# A minibinder against a DUF6036 domain-containing protein

The most distinctive residue of this site was a leucine on a target loop, with side chains from two binder helices gathered around it. The target was a DUF6036 domain-containing protein from Xanthomonadales, possibly just one domain of it, and the binder was a helical miniprotein of 70 residues.

Target sequence: MAFNLREIFRTLADAKVDYVVVGGLAVILHGYLRATADLDLAIGLSPDNARRGMASLAAIGLRPRLPVTLEDFADPAKRAEWRDNRNMLVFPLWDPSNPLRSIDVFIDEPIAFEQLFQNAVTKEVDGVPVRVASIPHLIEMKRRAGRARDIEDIDKLQQIFEAGSDE

Starting binder: MSPVEELRQKLDAFLAKLQAAMKEPNPDIEALGEEMVRLVEEGKRVMSPGDSELLDEHVEAFEIFKALNQ

Folding the sequences together gives this model.
Amino acid sequence: MAFNLREIFRTLADAKVDYVVVGGLAVILHGYLRATADLDLAIGLSPDNARRGMASLAAIGLRPRLPVTLEDFADPAKRAEWRDNRNMLVFPLWDPSNPLRSIDVFIDEPIAFEQLFQNAVTKEVDGVPVRVASIPHLIEMKRRAGRARDIEDIDKLQQIFEAGSDE
Amino acid sequence: MSPVEELRQKLDAFLAKLQAAMKEPNPDIEALGEEMVRLVEEGKRVMSPGDSELLDEHVEAFEIFKALNQ
Repeated sequence: MAFNLREIFRTLADAKVDYVVVGGLAVILHGYLRATADLDLAIGLSPDNARRGMASLAAIGLRPRLPVTLEDFADPAKRAEWRDNRNMLVFPLWDPSNPLRSIDVFIDEPIAFEQLFQNAVTKEVDGVPVRVASIPHLIEMKRRAGRARDIEDIDKLQQIFEAGSDE
Repeated sequence: MSPVEELRQKLDAFLAKLQAAMKEPNPDIEALGEEMVRLVEEGKRVMSPGDSELLDEHVEAFEIFKALNQ
């Protein structure tokens, strides 16, 4: 089964985790409904915020897909090792009791988290406020990724942005 | 047209239907859910075992659609 989005975002909010939704879910939340696989998150990478973020996700049953710990994610030296020695861009979490539930948390981003967070917009999902990357930031991230599906996402996001900017 | 390609077209049409339904004040979520179930059942018959990504992505989009319409 798909995610319980209410559960995920409520647990992050309750723990006061600074985060921004990116990727396919962010595109959908801006108004372009399209097929998507994973939930993509950027979180603030200060040790305290990263620790709270990982603890919150663990409390609802998410575990690392890799043979590392959630505490390792909070360690800047471990993240740097993963980037430099393993070319890791994301830290994948999954629910072992429901393997369709997976979350990718970014280790390294083309846009600094402070910029993502300061420009994020709030959307409501199932009664819960959710922080979502701005359309300009989503477009920038997708241009750098350069995947085939990103071309359509950029076109739709641009159309939405132009329509909303006139308000 | 292959059975998988035909399924992709049906899934694309279903997403367009969901997109239109997002603008409706009271979409028939139950009927859309029944259609999603039929598409998943068709997909299991025509897709390779272990290749469920296409179906999973569309099921996820439908679940998000439901969450946005509550």

That leucine was the target's L33, initially touched by the binder's L18, M22 and F65. Binder helix 3 ran from the target's A35, T36 and A37, across a hydrophobic patch of L25, I28 and L29, to D126. All structures and binding outcomes here were computed, and none was measured. Each candidate was made from, and compared with, the best design so far, called the template.

## The target's loop and neighboring patch

The first candidate changed E to N at position 60, in helix 3, and predicted affinity rose sharply. The glutamate had rested against the target's A2 and T36. The asparagine touched M1 and T36 and hydrogen-bonded to the backbone of T36 and A37, although the binder's L15 lost contact with A35. A short amide can both donate and accept hydrogen bonds, which probably suited this exposed backbone. This candidate became the template.

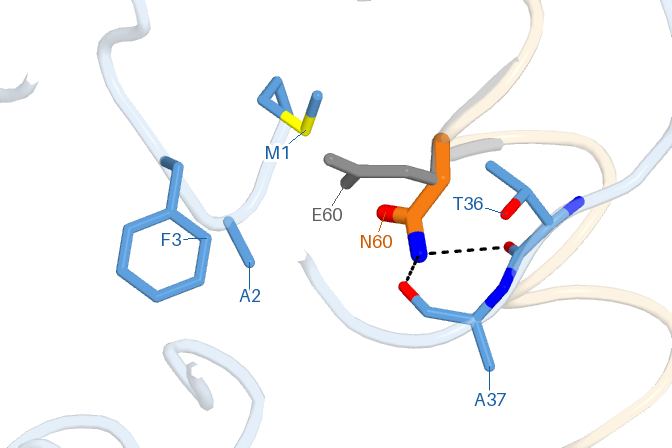
E to N at position 60 near the target's M1, A2, T36 and A37, with the old side chain gray, the new one orange and target residues blue. These views use one predicted model apiece and draw its polar contacts as dashes; the discussion ignores those that don't recur across predictions.

Changing Q to L at position 19, in helix 1, was predicted to destabilize the complex. The glutamine had hydrogen-bonded to the backbone of the target's G31 and L33, whereas leucine only grazed them. The loss of a polar partner for that backbone was the likely cost, and Q19 stayed.

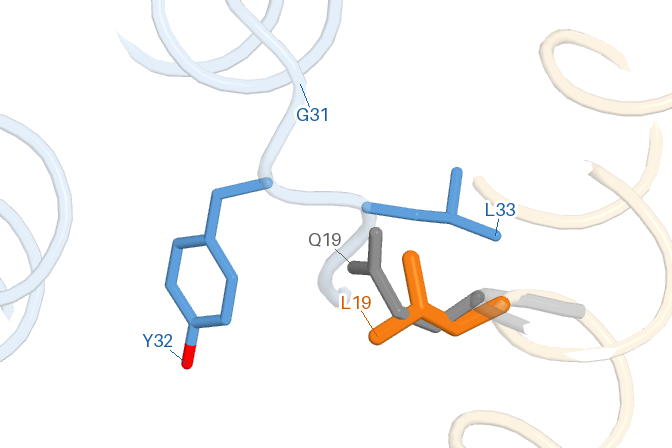
Q to L at position 19, beside the target's G31, Y32 and L33.

With L to Q at position 68, late in helix 3, computed binding went down. The leucine had lain against the target's L29, but glutamine made only faint contact with I28 and L29, presumably a poor match for their hydrocarbon side chains. Elsewhere, the binder's Q19 lost its bond to G31, and its N60 left M1. The leucine was kept.

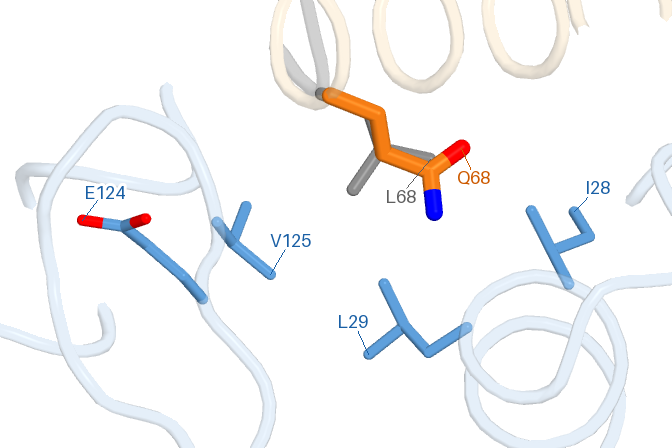
L to Q at position 68, near the target's I28 and L29.

## Helix 1 against the target's Y32 and L33

The change of M to Q at position 22 ranked about level with the template. Glutamine leaned on the target's L33 as methionine had, while the binder's Q19 lost its bond to G31. The glutamine's methylene groups could apparently supply enough contact here. The template was unchanged.

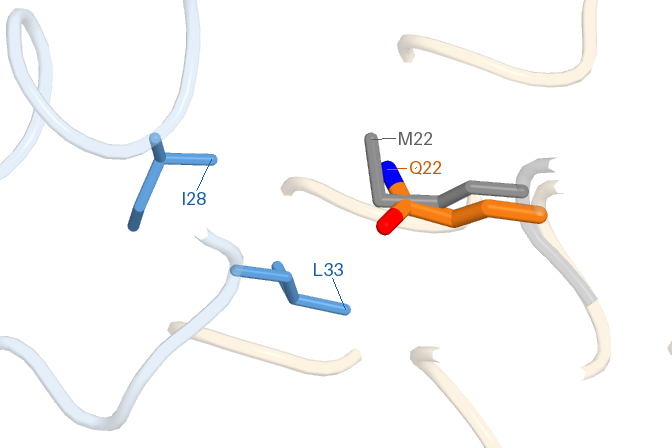
M to Q at position 22, with the target's I28 and L33.

Predicted affinity fell for L to I at position 18. Both side chains touched the target's L33, so the contacts did not explain the difference. Isoleucine branches closer to the backbone and may have fitted the helix less comfortably. L18 remained.

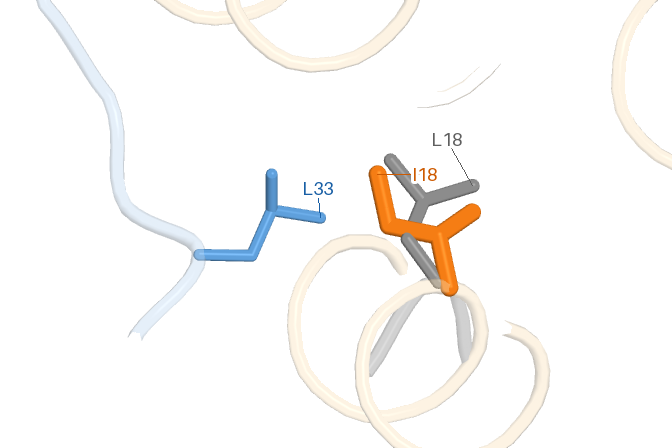
L to I at position 18, next to the target's L33.

The next candidate, Q to R at position 19, was predicted to stabilize the complex. Like the glutamine, arginine hydrogen-bonded to the backbone of the target's L33, but it also lay against Y32 and formed a hydrogen bond with it. Its length and guanidinium group plausibly let it serve backbone and aromatic side chain together. R19 joined N60 in the template.

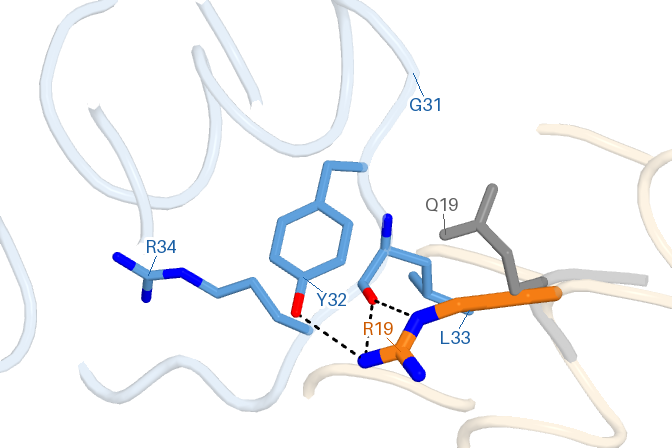
Q to R at position 19, alongside the target's G31, Y32, L33 and R34.

When R to F at position 19 was combined with N to V at position 60, computed binding went down steeply. Phenylalanine touched the target's L33 and valine its F3 and T36, but neither side chain could form the hydrogen bonds of its predecessor. New contacts from the binder's L15, V59 and A67, to the target's A35, L100 and L5 respectively, did not compensate. The lost polar bonds probably mattered, though the cost could not be divided between the changes. Both were discarded.

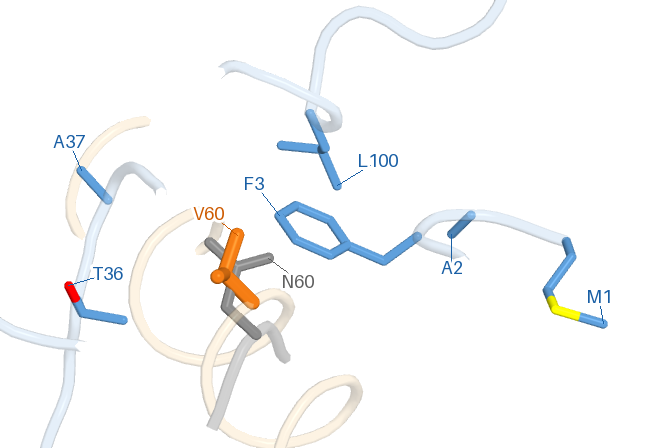
N to V at position 60, near the target's F3, T36 and A37.

Pairing R to E at position 19 with M to Q at position 22 ranked far worse. Glutamate merely brushed the target's G31, Y32 and L33, and the binder's E57 lost a salt bridge to the target's R149. Q22 still touched L33. Since that glutamine had been neutral earlier, suspicion fell on the glutamate, which cannot donate hydrogen bonds as arginine does. The pair was dropped.

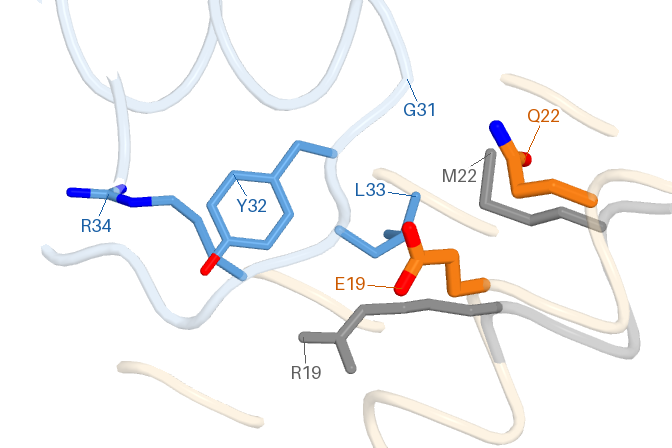
R to E at position 19 and M to Q at position 22, with the target's G31, Y32 and L33.

## The nonpolar faces of both helices

The change of I to A at position 64 was predicted to destabilize the complex. Isoleucine had reached the target's L25 and I28, while alanine reached only I28. A methyl group was probably too small to cover this patch, and I64 was retained.

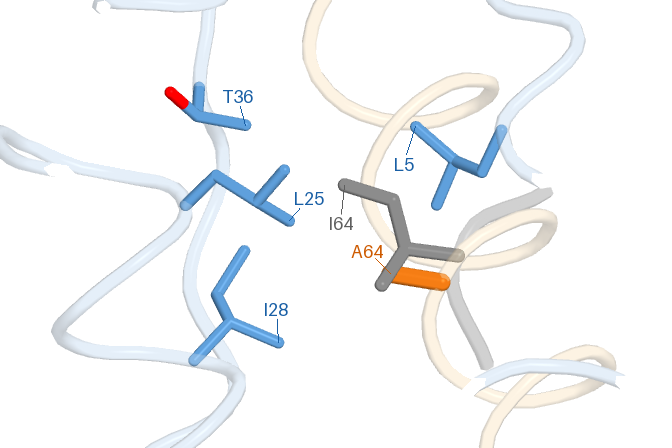
I to A at position 64, facing the target's L5, L25 and I28.

For L to I at position 15 together with M to Q at position 22, predicted affinity rose. The contacts offered no clear reason. L15 had packed against the target's R34, whereas isoleucine only skimmed L33, R34 and A35. Q22 kept the contact with L33, and the binder's N60 lost its packing against T36. The earlier neutral result for Q22 hinted at a role for I15, but that change was never tried alone. Both entered the template.

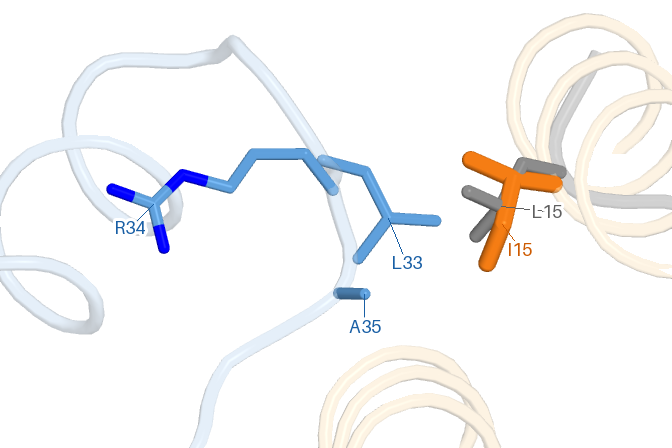
L to I at position 15, by the target's L33, R34 and A35.

A candidate carrying I to S at position 64 and Q to M at position 70 ranked much worse. In this template I64 touched the target's L5, L25 and I28, and serine kept only I28. At the binder's C terminus, methionine largely gave up the glutamine's contact with the target's D126. A small polar residue on the hydrophobic patch was the likelier problem, given the alanine result, but the methionine may have contributed. Neither was kept.

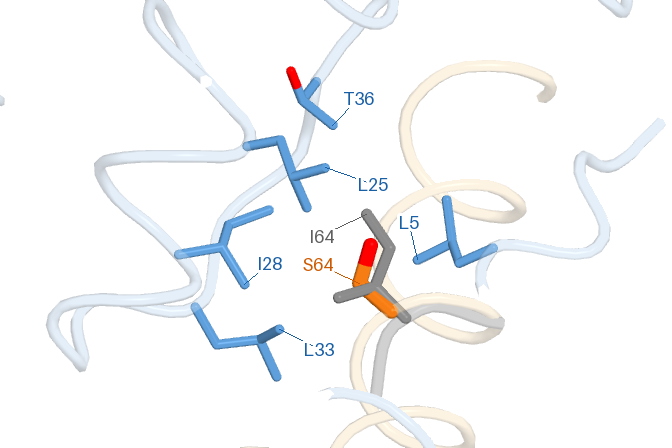
I to S at position 64, opposite the target's L5, L25 and I28.

Computed binding held about steady with A to V at position 61 plus L to M at position 68. Valine packed against the target's I28, L33, R34 and A35, where alanine had made only marginal contact, and methionine touched I28 as well as L29. The binder's R19 gained packing against L33 while its L18 lost it. The added contact brought no net predicted benefit, so the template stood.

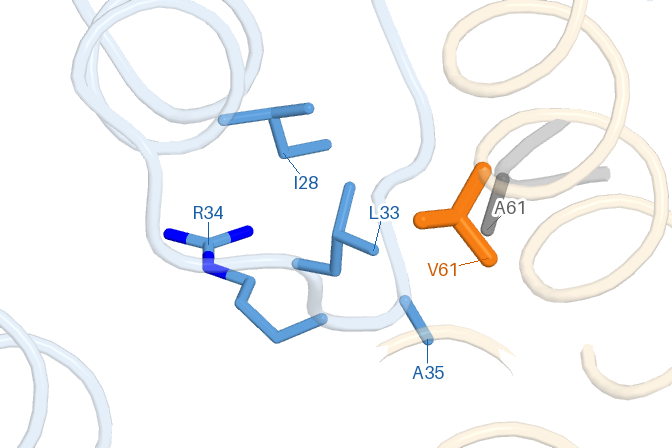
A to V at position 61, among the target's I28, L33, R34 and A35.

## Along helix 3 and the binder's tail

Changing A to E at position 67 left predicted affinity essentially unchanged. The alanine's backbone had hydrogen-bonded to that of the target's D126. Glutamate instead touched the target's N4, L5 and V125 and bonded to the backbone of L5 and R6, while the binder's I64 picked up F3. The lost backbone bond and a negative charge close to D126 may have cancelled those gains. A67 stayed.

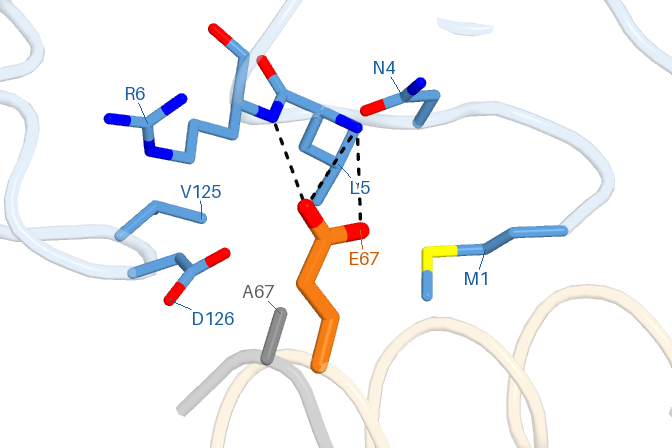
A to E at position 67, near the target's N4, L5, R6, V125 and D126.

With N to P at position 60, the complex was predicted to be greatly destabilized. Proline touched the target's F3, as the binder's I64 now did, but the bonds to the T36 and A37 backbone vanished. So did the backbone bond from the binder's A67 to D126. Proline cannot donate a hydrogen bond and tends to distort helices, and both properties probably counted. The asparagine was retained.

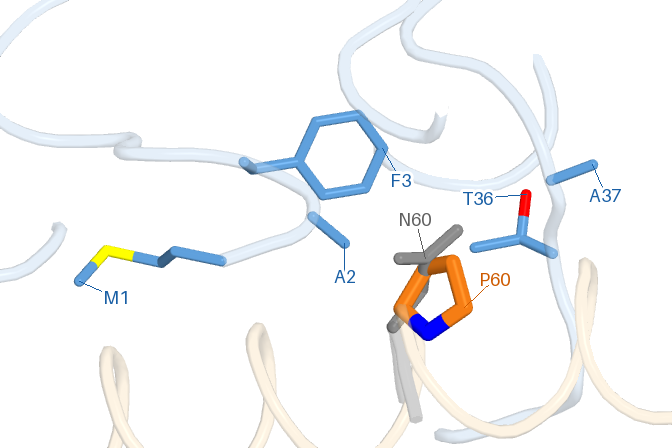
N to P at position 60, with the target's F3, T36 and A37.

Tried alone, A to V at position 61 ranked worse. Valine again pressed on the target's L33, R34 and A35, but the binder's E57 lost its backbone hydrogen bond with T36. The branched side chain may have nudged the loop away from the helix. By inference, M68 had offset this cost in the earlier pair. The template kept A61.

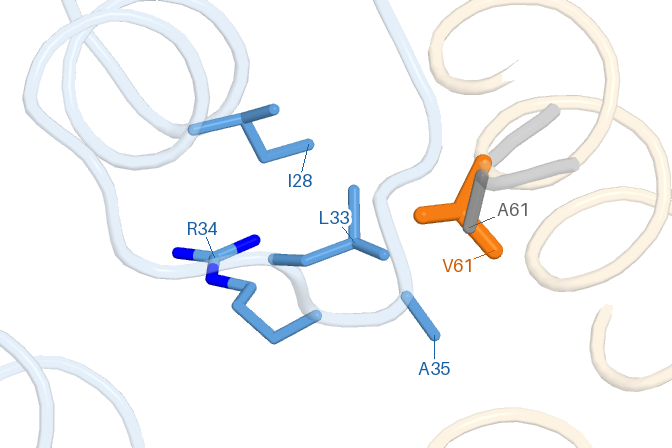
A to V at position 61, against the target's L33, R34 and A35.

Computed binding went down for E to M at position 63. The glutamate had no persistent target contact in this template, and methionine scarcely reached the target's M1, so the contacts left the result unexplained. A charged residue may simply have suited this peripheral position better. E63 was kept.

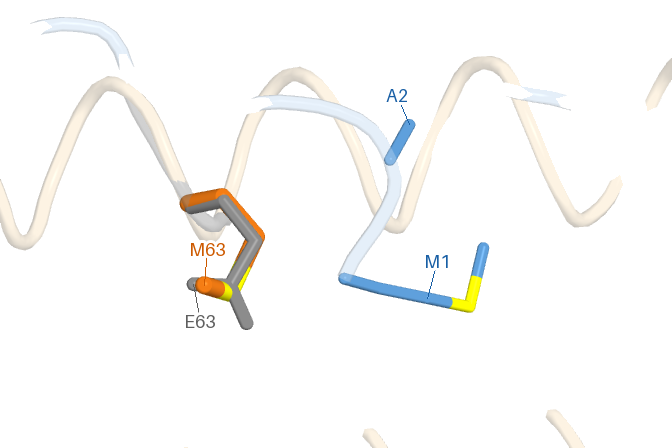
E to M at position 63, near the target's M1 and A2.

The change of V to I at position 59 made little difference to predicted affinity. Valine had just grazed the target's M1, and isoleucine made no lasting contact, consistent with a position outside the main interface. The valine remained.

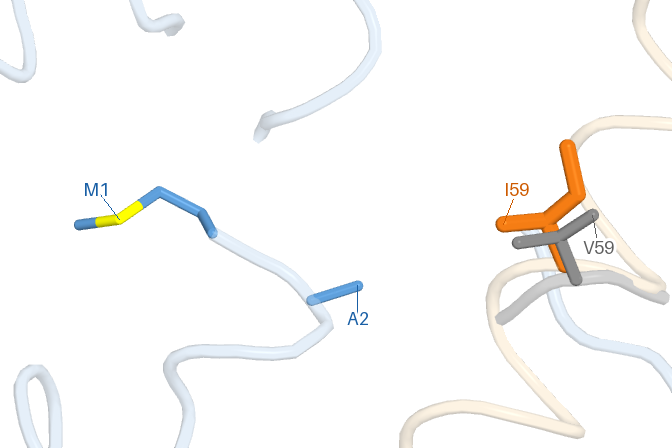
V to I at position 59, with the target's M1 and A2.

A candidate with E to M at position 57 ranked about the same as the template. Methionine preserved the packing against the target's A35, T36 and A37 and the backbone hydrogen bond with T36. That bond needs no particular side chain, and the charge seemed dispensable here. The change was not adopted.

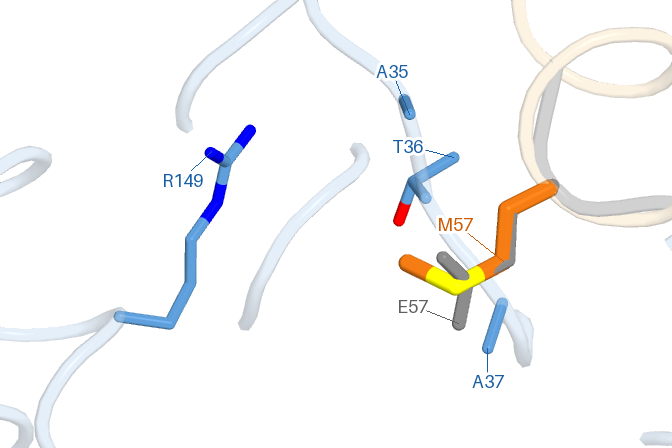
E to M at position 57, beside the target's A35, T36, A37 and R149.

Computed binding hardly moved with Q to H at position 70. The glutamine had rested against the target's D126, which histidine barely reached, suggesting that this terminal contact contributed little. Q70 stayed in the template.

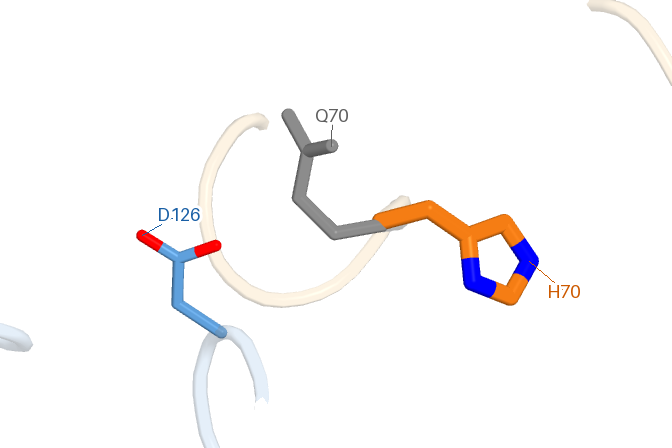
Q to H at position 70, next to the target's D126.

## The resulting interface

The best design overall carried L to I at position 15, Q to R at position 19, M to Q at position 22 and E to N at position 60. It ranked far better than the starting binder, and its interface was predicted with confidence.

Final binder: MSPVEELRQKLDAFIAKLRAAQKEPNPDIEALGEEMVRLVEEGKRVMSPGDSELLDEHVNAFEIFKALNQ

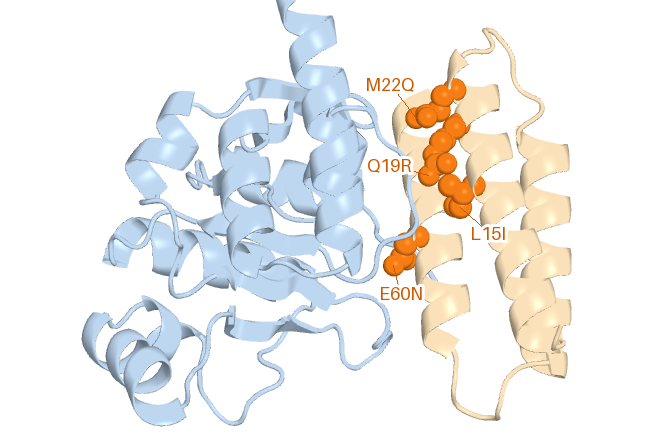
The whole final complex, with the target pale blue, the binder pale orange and the side chains that differ from the start as orange spheres.

The predictions favored hydrogen-bonding side chains at two binder positions along the target's loop. Position 60 did best with asparagine, whose short amide engaged the backbone of T36 and A37. Position 19 did best with arginine, which reached both Y32 and the backbone of L33.

They also favored substantial nonpolar side chains on the target's hydrophobic surfaces: the binder's I64 against L5, L25 and I28, its L68 against L29, and its L18 against L33. The binder's F65 also touched L33 but was never varied, and I15 was favored only in company with Q22. Binder positions 22, 57, 59, 67 and 70 tolerated the single changes tried.

In the binder, the predictions argued against nonpolar replacements at 19 or 60, especially proline at 60, and probably against an acid at 19. They likewise disfavored a small residue at 64, glutamine at 68, isoleucine at 18, methionine at 63 and valine on its own at 61. Extra contact was no sure gain, particularly when it came at the expense of hydrogen bonds to the target's loop backbone.